# Variants of a minibinder against cyclic pyranopterin monophosphate synthase

The target was cyclic pyranopterin monophosphate synthase.

Target sequence: MDEKLTHVDKDGRARMVDVGDKPVTRRVAIAEGRVSMSAEAFRQLEENRLAKGDALAVARLAGIQAAKRTSDWVPLCHSIPLNEVVVDFVLDADTSAVVVTGRASADWTTGVEMEALVAVSAACLAIYDMTKAVDRGVEIGGVHLLEKSGGRSGHWTRSPL

Starting binder sequence: GRAARLARLNRHALLVLRRAFPSSGLDSSWVAEVEPGQDADPSRFRVRATNPRGEERRFLAVADSDRDDV

Predicted complex (target, then binder):
């Protein structure tokens, strides 16, 4: 990686990036993550029979709420007034996994990829918490950005590999 | 009508599956359809995906139907 780190000064101390000169543009980002579990935990989640209640409803709210508070998670990120956060799920019974997607959008001076990633991460943690009594081996993985658009870089998408 | 509602549900479920396809290992040759069925929760869609080789996968998509109309 040849580009200079943006969250440090010349002495290596952490700093926020100055965005005051950047134009406001429409920014969109989409991220995903995956929560794998035992077949029994997956069945209880799918049938909405977990002891703590509806895991996907809780995860959706957790993701939306966390995205709005991304600067609490990632201290050098600016606070961004988001237009929308969407959290959706695909339940794959063949692999006993929940695929979580998160989309964030804003009209702002910086991108919203961290907000999408935080949304997915928090939703995954909520699913973990709601299923851990049934399966101690629940795994969160594959958290990554799928797509971003807007700003100076234009449009980026993850290769389908 | 009922047919129009089913068509909207199919588009919504396809959008959710397309977002998940890279991580699920399904490529663009797969086609997905919402299975007929009755779920009390309107945000839940049972989806059957098939490919030209006759392989089949089933998914449950959970999406807010109001936000993904494209």
């Amino acid at each position: 990686m040849d580009e200079k780190l943006t969250h440090v000064d010349k002495d290596g101390r952490a700093r926020m990036v100055d965005v005051g000169d950047k134009p406001v543009t429409r920014r969109v980002a989409i991220a995903e993550g995956r929560v794998s579990m035992s077949a029994e935990a997956f069945r209880q989640l799918e049938e909405n029979r977990l002891a703590k209640g509806d895991a996907l409803a809780v995860a959706r709210l957790a993701g939306i709420q966390a995205a709005k508070r991304t600067s609490d998670w990632v201290p050098l990120c600016h606070s961004i007034p988001l237009n929308e956060v969407v959290v959706d799920f695909v339940l794959d019974a063949d692999t006993s996994a929940v695929v979580v997607t998160g989309r964030a959008s804003a009209d702002w001076t910086t991108g919203v990829e961290m907000e999408a990633l935080v949304a997915v991460s928090a939703a995954c943690l909520a699913i973990y918490d709601m299923t851990k009594a049934v399966d101690r081996g629940v795994e969160i993985g594959g958290v990554h950005l799928l797509e971003k658009s807007g700003g100076r870089s234009g449009h980026w998408t993850r290769s389908p590999l | 009508g009922r047919a129009a509602r089913l068509a909207r549900l199919n588009r919504h479920a396809l959008l959710v599956l397309r977002r998940a396809f890279p991580s699920s290992g399904l490529d663009s040759s797969w086609v997905a359809e919402v299975e007929p069925g009755q779920d009390a929760d309107p945000s839940r869609f049972r989806v059957r995906a098939t490919n030209p080789r006759g392989e089949e996968r089933r998914f449950l998509a959970v999406a807010d139907s109001d936000r993904d109309d494209v």

All structures were computed models, and all binding outcomes were predicted from them rather than measured.

## The binder's loops, strands and helix 1

Following S28P and A40D, the mutations of the first step, the binder was predicted to bind about as tightly as the starting design. Both positions lay in binder loops, and neither made a lasting contact with the target before or after the change. A more rigid backbone and an added negative charge were apparently tolerated there, and the starting design remained the current lead.

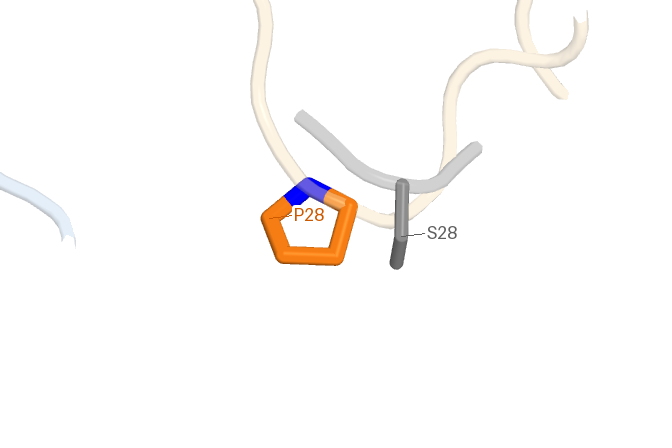
S28P is shown with the old side chain in gray and the new one in orange; target residues, blue in the close-ups, are too distant to appear here. Only one of the repeated predictions is pictured each time, with dashes for its possible hydrogen bonds; the text goes by what most predictions agree on, which may be fewer bonds.

Introduced together, F59Y in strand 3 and A63I in the following loop were a neutral change for predicted binding. Y59 lay against target V90 and D92 as the phenylalanine had, and I63 kept the alanine's contact with target D88. Elsewhere, binder F21 reached target D92, while binder R57 lost its salt bridges to target D92 and D94. Gains and losses may have offset each other, and neither mutation was kept.

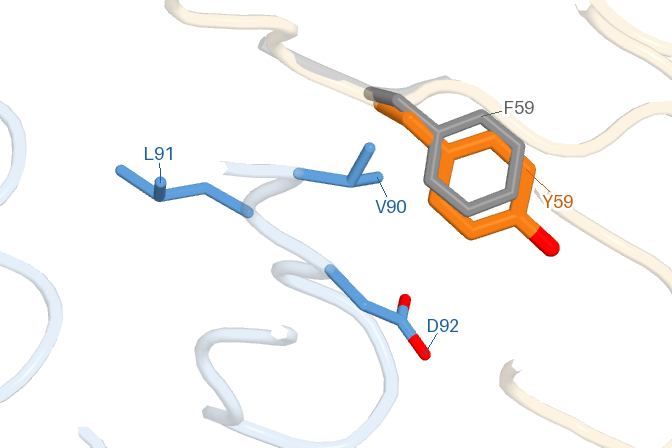
F59Y is shown with target V90, L91 and D92.

S24D, in helix 1, left predicted affinity essentially as it was. The serine had only grazed target R34, and the aspartate found no stable partner, despite carrying a charge that could pair with arginine. Binder R57 no longer packed against target D94 but retained its salt bridges. The current lead was unchanged.

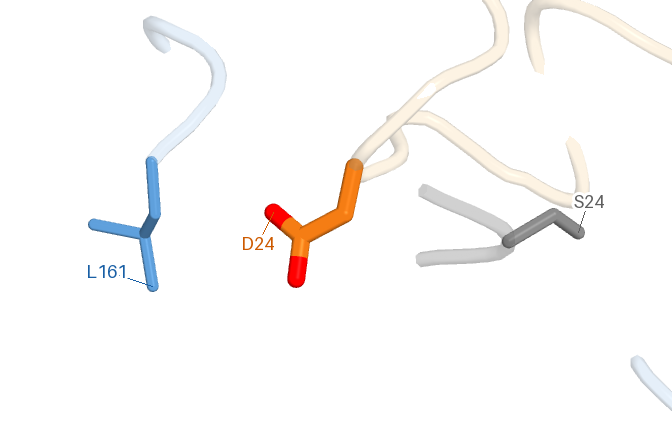
S24D is shown near target L161, with the old binder laid onto the new pose.

Following R46G in strand 2 and L60Y in strand 3, the binder was expected to bind less tightly. In the current lead, R46 formed a salt bridge with target E46, and L60 both packed against target L91 and shared a backbone hydrogen bond with it. The variant could not be placed reliably on the target, so its contacts were unknown. Glycine could not have kept the salt bridge, and tyrosine may have been too bulky beside L91, but the two effects were not separated. Both mutations were dropped.

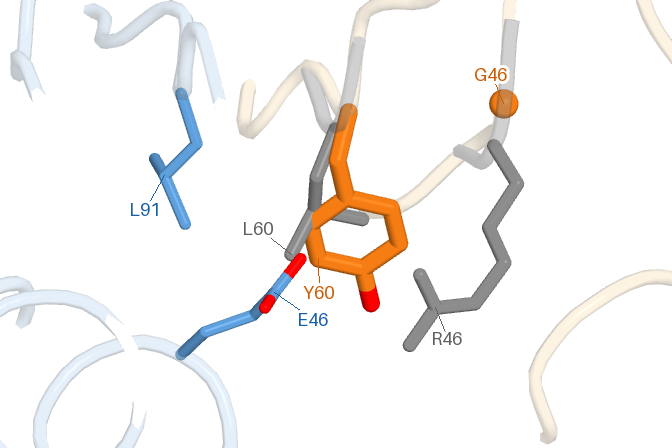
L60Y and R46G are shown with target E46 and L91.

Introducing F59R in strand 3 with D68H in a loop was a large setback for predicted binding. F59 had rested on target V90 and D92, whereas binder D68 had no consistent contact, and the variant gave no dependable model of the complex. Arginine might have paired with D92, but it would have been a poor substitute for an aromatic ring over the nonpolar V90. That made F59R the likelier cause, although D68H was not excluded. Neither was retained.

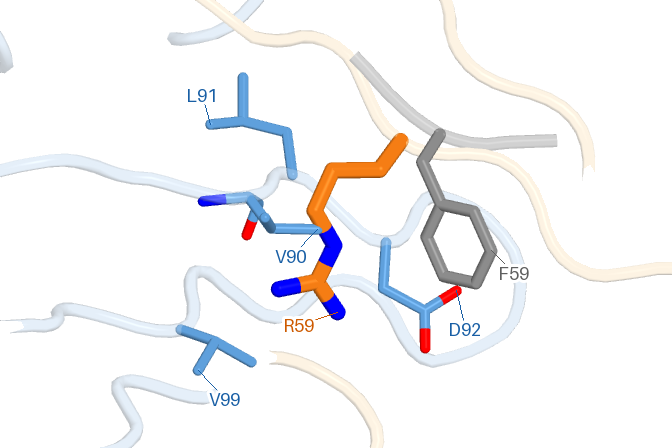
F59R is shown with target V90, L91, D92 and V99, with the variant laid onto the earlier design's pose.

S23T in helix 1, combined with R57M in strand 3, sharply weakened predicted affinity. S23 had hydrogen-bonded to target E32 and made a backbone hydrogen bond with target R34, while R57 had paired with the acidic target residues D92 and D94. The variant's binding position was uncertain. Methionine lacked the charge needed for salt bridges, and threonine's extra methyl group may have disturbed the helix or the hydroxyl's orientation. Either could have contributed, and the pair was discarded.

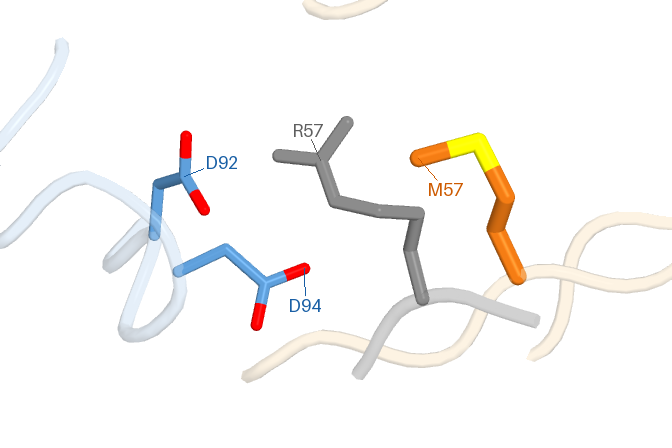
R57M is shown with target D92 and D94.

## Strand 3 and its surroundings

Following F59P and L60I, both in strand 3, the binder was predicted to bind far less tightly. In the current lead this strand ran alongside a target strand, with backbone hydrogen bonds from binder L60 to target L91 and from binder V62 to target F89. No trustworthy arrangement emerged for the variant. Proline removed the ring that had covered target V90 and, with its restricted backbone and missing amide hydrogen, may also have distorted the strand. The share owed to L60I was unknown, and neither mutation was kept.

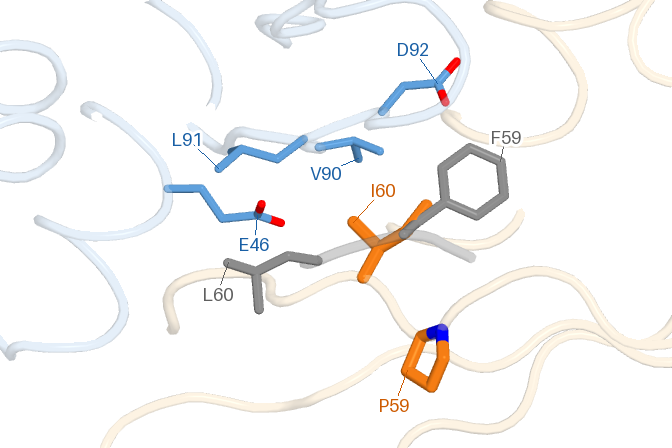
L60I and F59P are shown with target E46, V90, L91 and D92.

Introduced alone into strand 3, A61V was an improvement for predicted binding. Like the alanine, the valine made only glancing contact with target F89 and V90, and binder R57 lost its packing against target D94, so the contacts did not explain the gain. One possibility was that valine, which favors strand conformations, steadied the segment that paired with the target. This variant became the current lead.

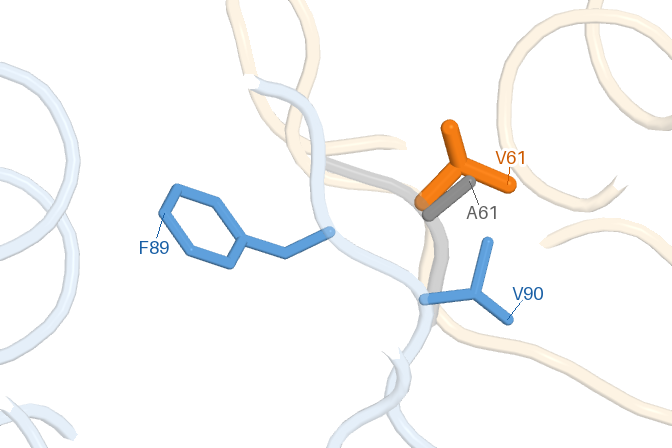
A61V is shown with target F89 and V90.

F45V in strand 2, together with R67A in the loop after strand 3, greatly improved predicted affinity. Binder position 45 had no persistent target contact with either side chain, and A67 gave up the arginine's packing against target V86. The new contacts appeared in helix 1: binder H12 hydrogen-bonded to target D88, binder V16 packed against the same residue, and binder R19 met target I30, while binder F21 left target V99. This suggested that the helix had settled differently on the target, although neither mutation could be credited alone. Both were carried forward.

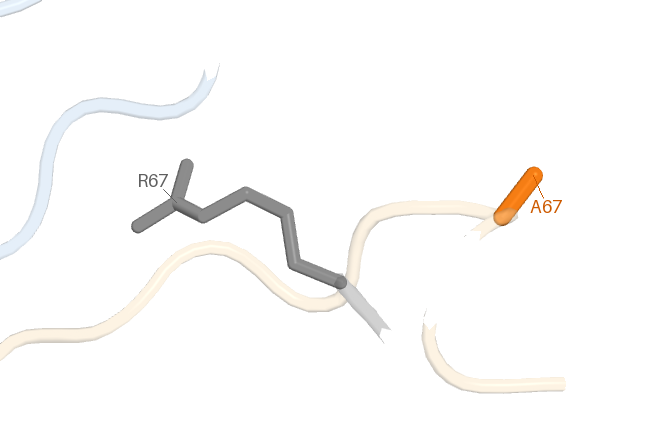
R67A is shown with the old binder laid onto the new pose and no target residue near enough to draw.

Following A63I, this time without a partner mutation, the binder was expected to bind much less tightly than the current lead. The loop residue still touched target D88, but binder H12 and V16 lost their contacts with that aspartate, and binder L17 came away from target V90. Instead, binder R5 formed a salt bridge with D88 and packed against target V86, and binder R19 reached target L146. In this background, the larger side chain appeared to shift helix 1 into a less favorable position. The mutation was not adopted at this step.

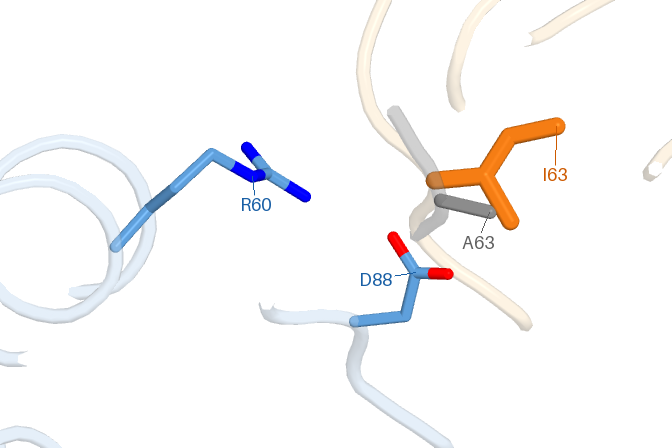
A63I is shown with target R60 and D88.

Placed in the same loop, S65P was a neutral change for modeled binding. Neither serine nor proline engaged the target consistently, and a new contact between binder P22 and target P160 brought no evident benefit. As at binder position 28, proline seemed acceptable at a loop site that did not touch the target. The current lead stood.

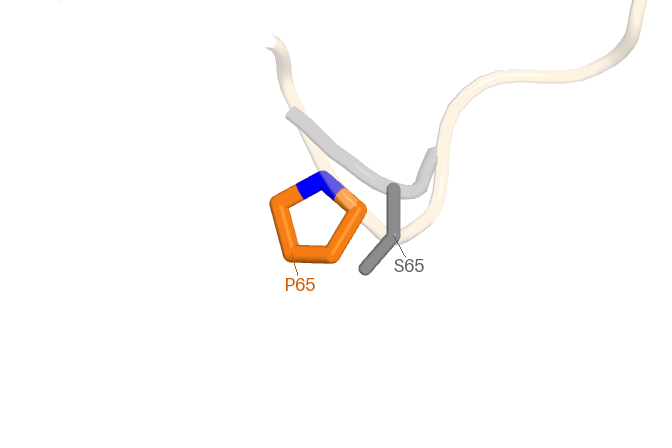
S65P is shown with no target residue within drawing distance.

R57G, in strand 3, weakened predicted affinity. The arginine had formed salt bridges with target D92 and D94, whereas the glycine only brushed D94, and new packing between binder V70 and target R103 did not make up the difference. This single mutation supported a role for positive charge beside the acidic patch, consistent with the earlier step containing R57M, though glycine may also have loosened the strand. R57 was retained.

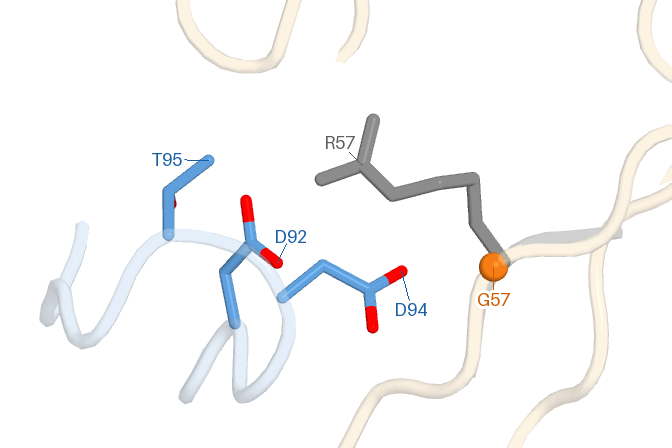
R57G is shown with target D92, D94 and T95.

## Helix 1 and strand 3 against the target's strands

Following V16F in helix 1 and F59E in strand 3, the binder was predicted to bind far less tightly. V16 had packed against target D88, and F59 against target V90 and D92; the variant's placement was too uncertain to assign contacts. Phenylalanine may have been too large for the space under the helix, while glutamate would have replaced a nonpolar ring with a negative charge beside D92. The step could not distinguish these explanations, and both mutations were dropped.

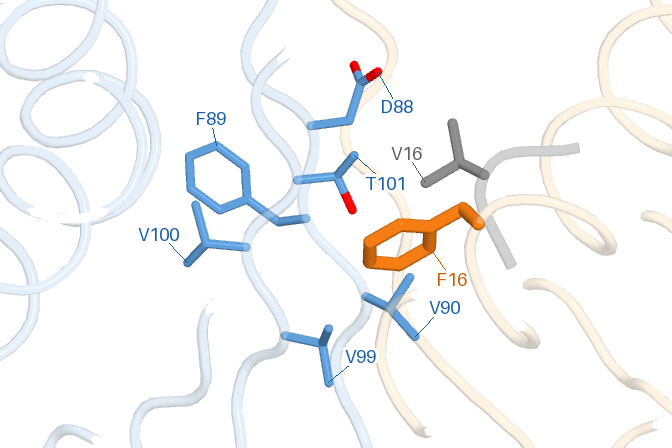
V16F is shown with target D88, F89, V90, V99, V100 and T101, with the variant laid onto the earlier design's pose.

Introduced as a pair, A20L in helix 1 and L60M in strand 3 were a setback for predicted binding. A20 had touched target V99, and the leucine extended this to target E32, V90 and T101. M60 preserved both the backbone hydrogen bond and the packing with target L91, and binder V61 gained contact with target V90. The added contacts did not account for the decline. Leucine may have crowded the polar E32 and T101, or the flexible methionine may have been costlier to hold in place. Neither was kept.

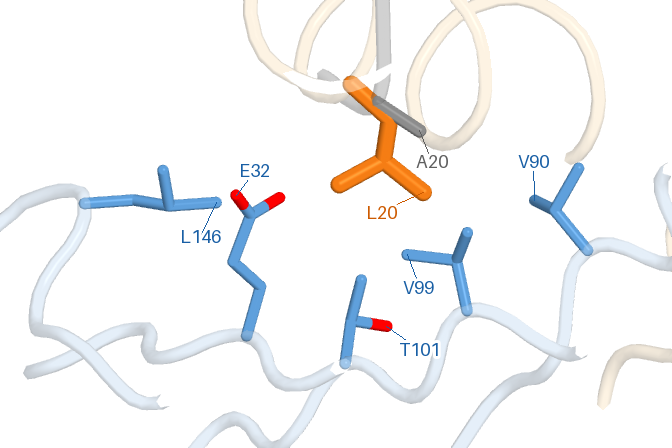
A20L is shown with target E32, V90, V99, T101 and L146.

S24V in helix 1, combined with A63I in the loop after strand 3, improved predicted affinity. Where the serine had only skimmed target R34 and V99, the valine packed against target D92, and I63 remained on target D88. Binder S23 gained packing with target V99 and binder V61 with target V90, although binder V62 lost a backbone hydrogen bond to target R60. Because A63I alone had been strongly unfavorable in the same background, S24V appeared responsible for the reversal, perhaps by holding the helix in a position that accommodated isoleucine. S24V was not examined alone, and both mutations entered the current lead.

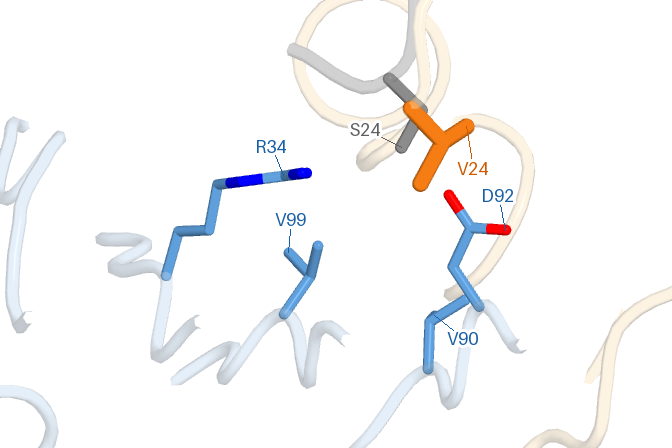
S24V is shown with target R34, V90, D92 and V99.

Following S23W in helix 1, the binder was expected to bind less tightly. The tryptophan still hydrogen-bonded to target E32 and spread across target E32, R34, V99, G142 and H144, but the backbone hydrogen bond with R34 disappeared. Serine's small, unbranched side chain may have permitted a closer approach, an interpretation also compatible with the earlier step containing S23T. The mutation was discarded.

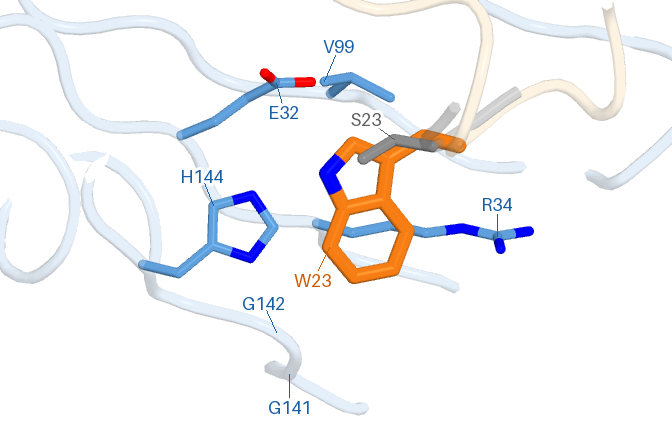
S23W is shown with target E32, R34, V99, G141, G142 and H144.

## The interface as a whole

The best design carried S24V, F45V, A61V, A63I and R67A. It was predicted to bind far more tightly than the starting design, and its interface was modeled with confidence.

Final binder sequence: GRAARLARLNRHALLVLRRAFPSVGLDSSWVAEVEPGQDADPSRVRVRATNPRGEERRFLVVIDSDADDV

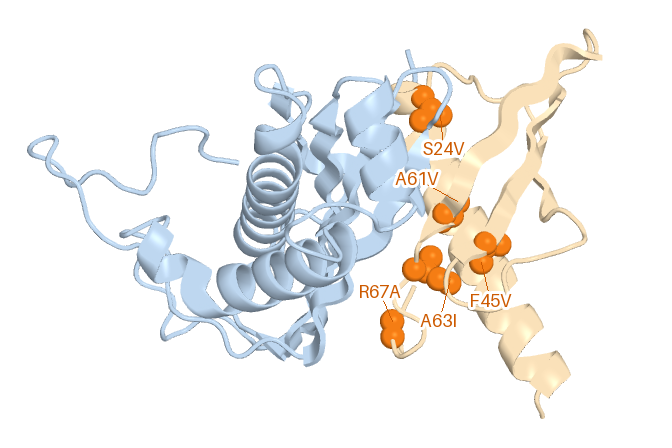
The whole final complex is shown with the target in pale blue, the binder in pale orange and the side chains that differ from the start as orange spheres.

The predictions favored a binder that paired strand 3 with the target's backbone, through binder L60 to target L91 and binder V62 to target F89. Along that strand, they favored an aromatic residue at position 59 over target V90, valine at 61, and arginine at 57 beside target D92 and D94. Leucine remained the best-supported choice at 60, although its replacements were only examined alongside other mutations.

On helix 1, the preferred design placed H12 and V16 against target D88, a small alanine at 20 against target V99, serine at 23 beside target E32 and R34, and valine at 24 against target D92. The smaller side chains at binder positions 45 and 67 were favored as a pair, while isoleucine at 63 depended on the surrounding sequence. In the final model, binder R44 also hydrogen-bonded to the backbone of target E46, and binder D69 formed a salt bridge with target R103, though neither position was varied.

The predictions argued against removing the charge at binder position 57 or placing tryptophan at 23. On the less direct evidence of paired mutations, they also disfavored charge or proline at 59 and larger side chains at 16 and 20. Broader contact alone did not mean better predicted binding, and compact side chains generally fared best where the helix met the target.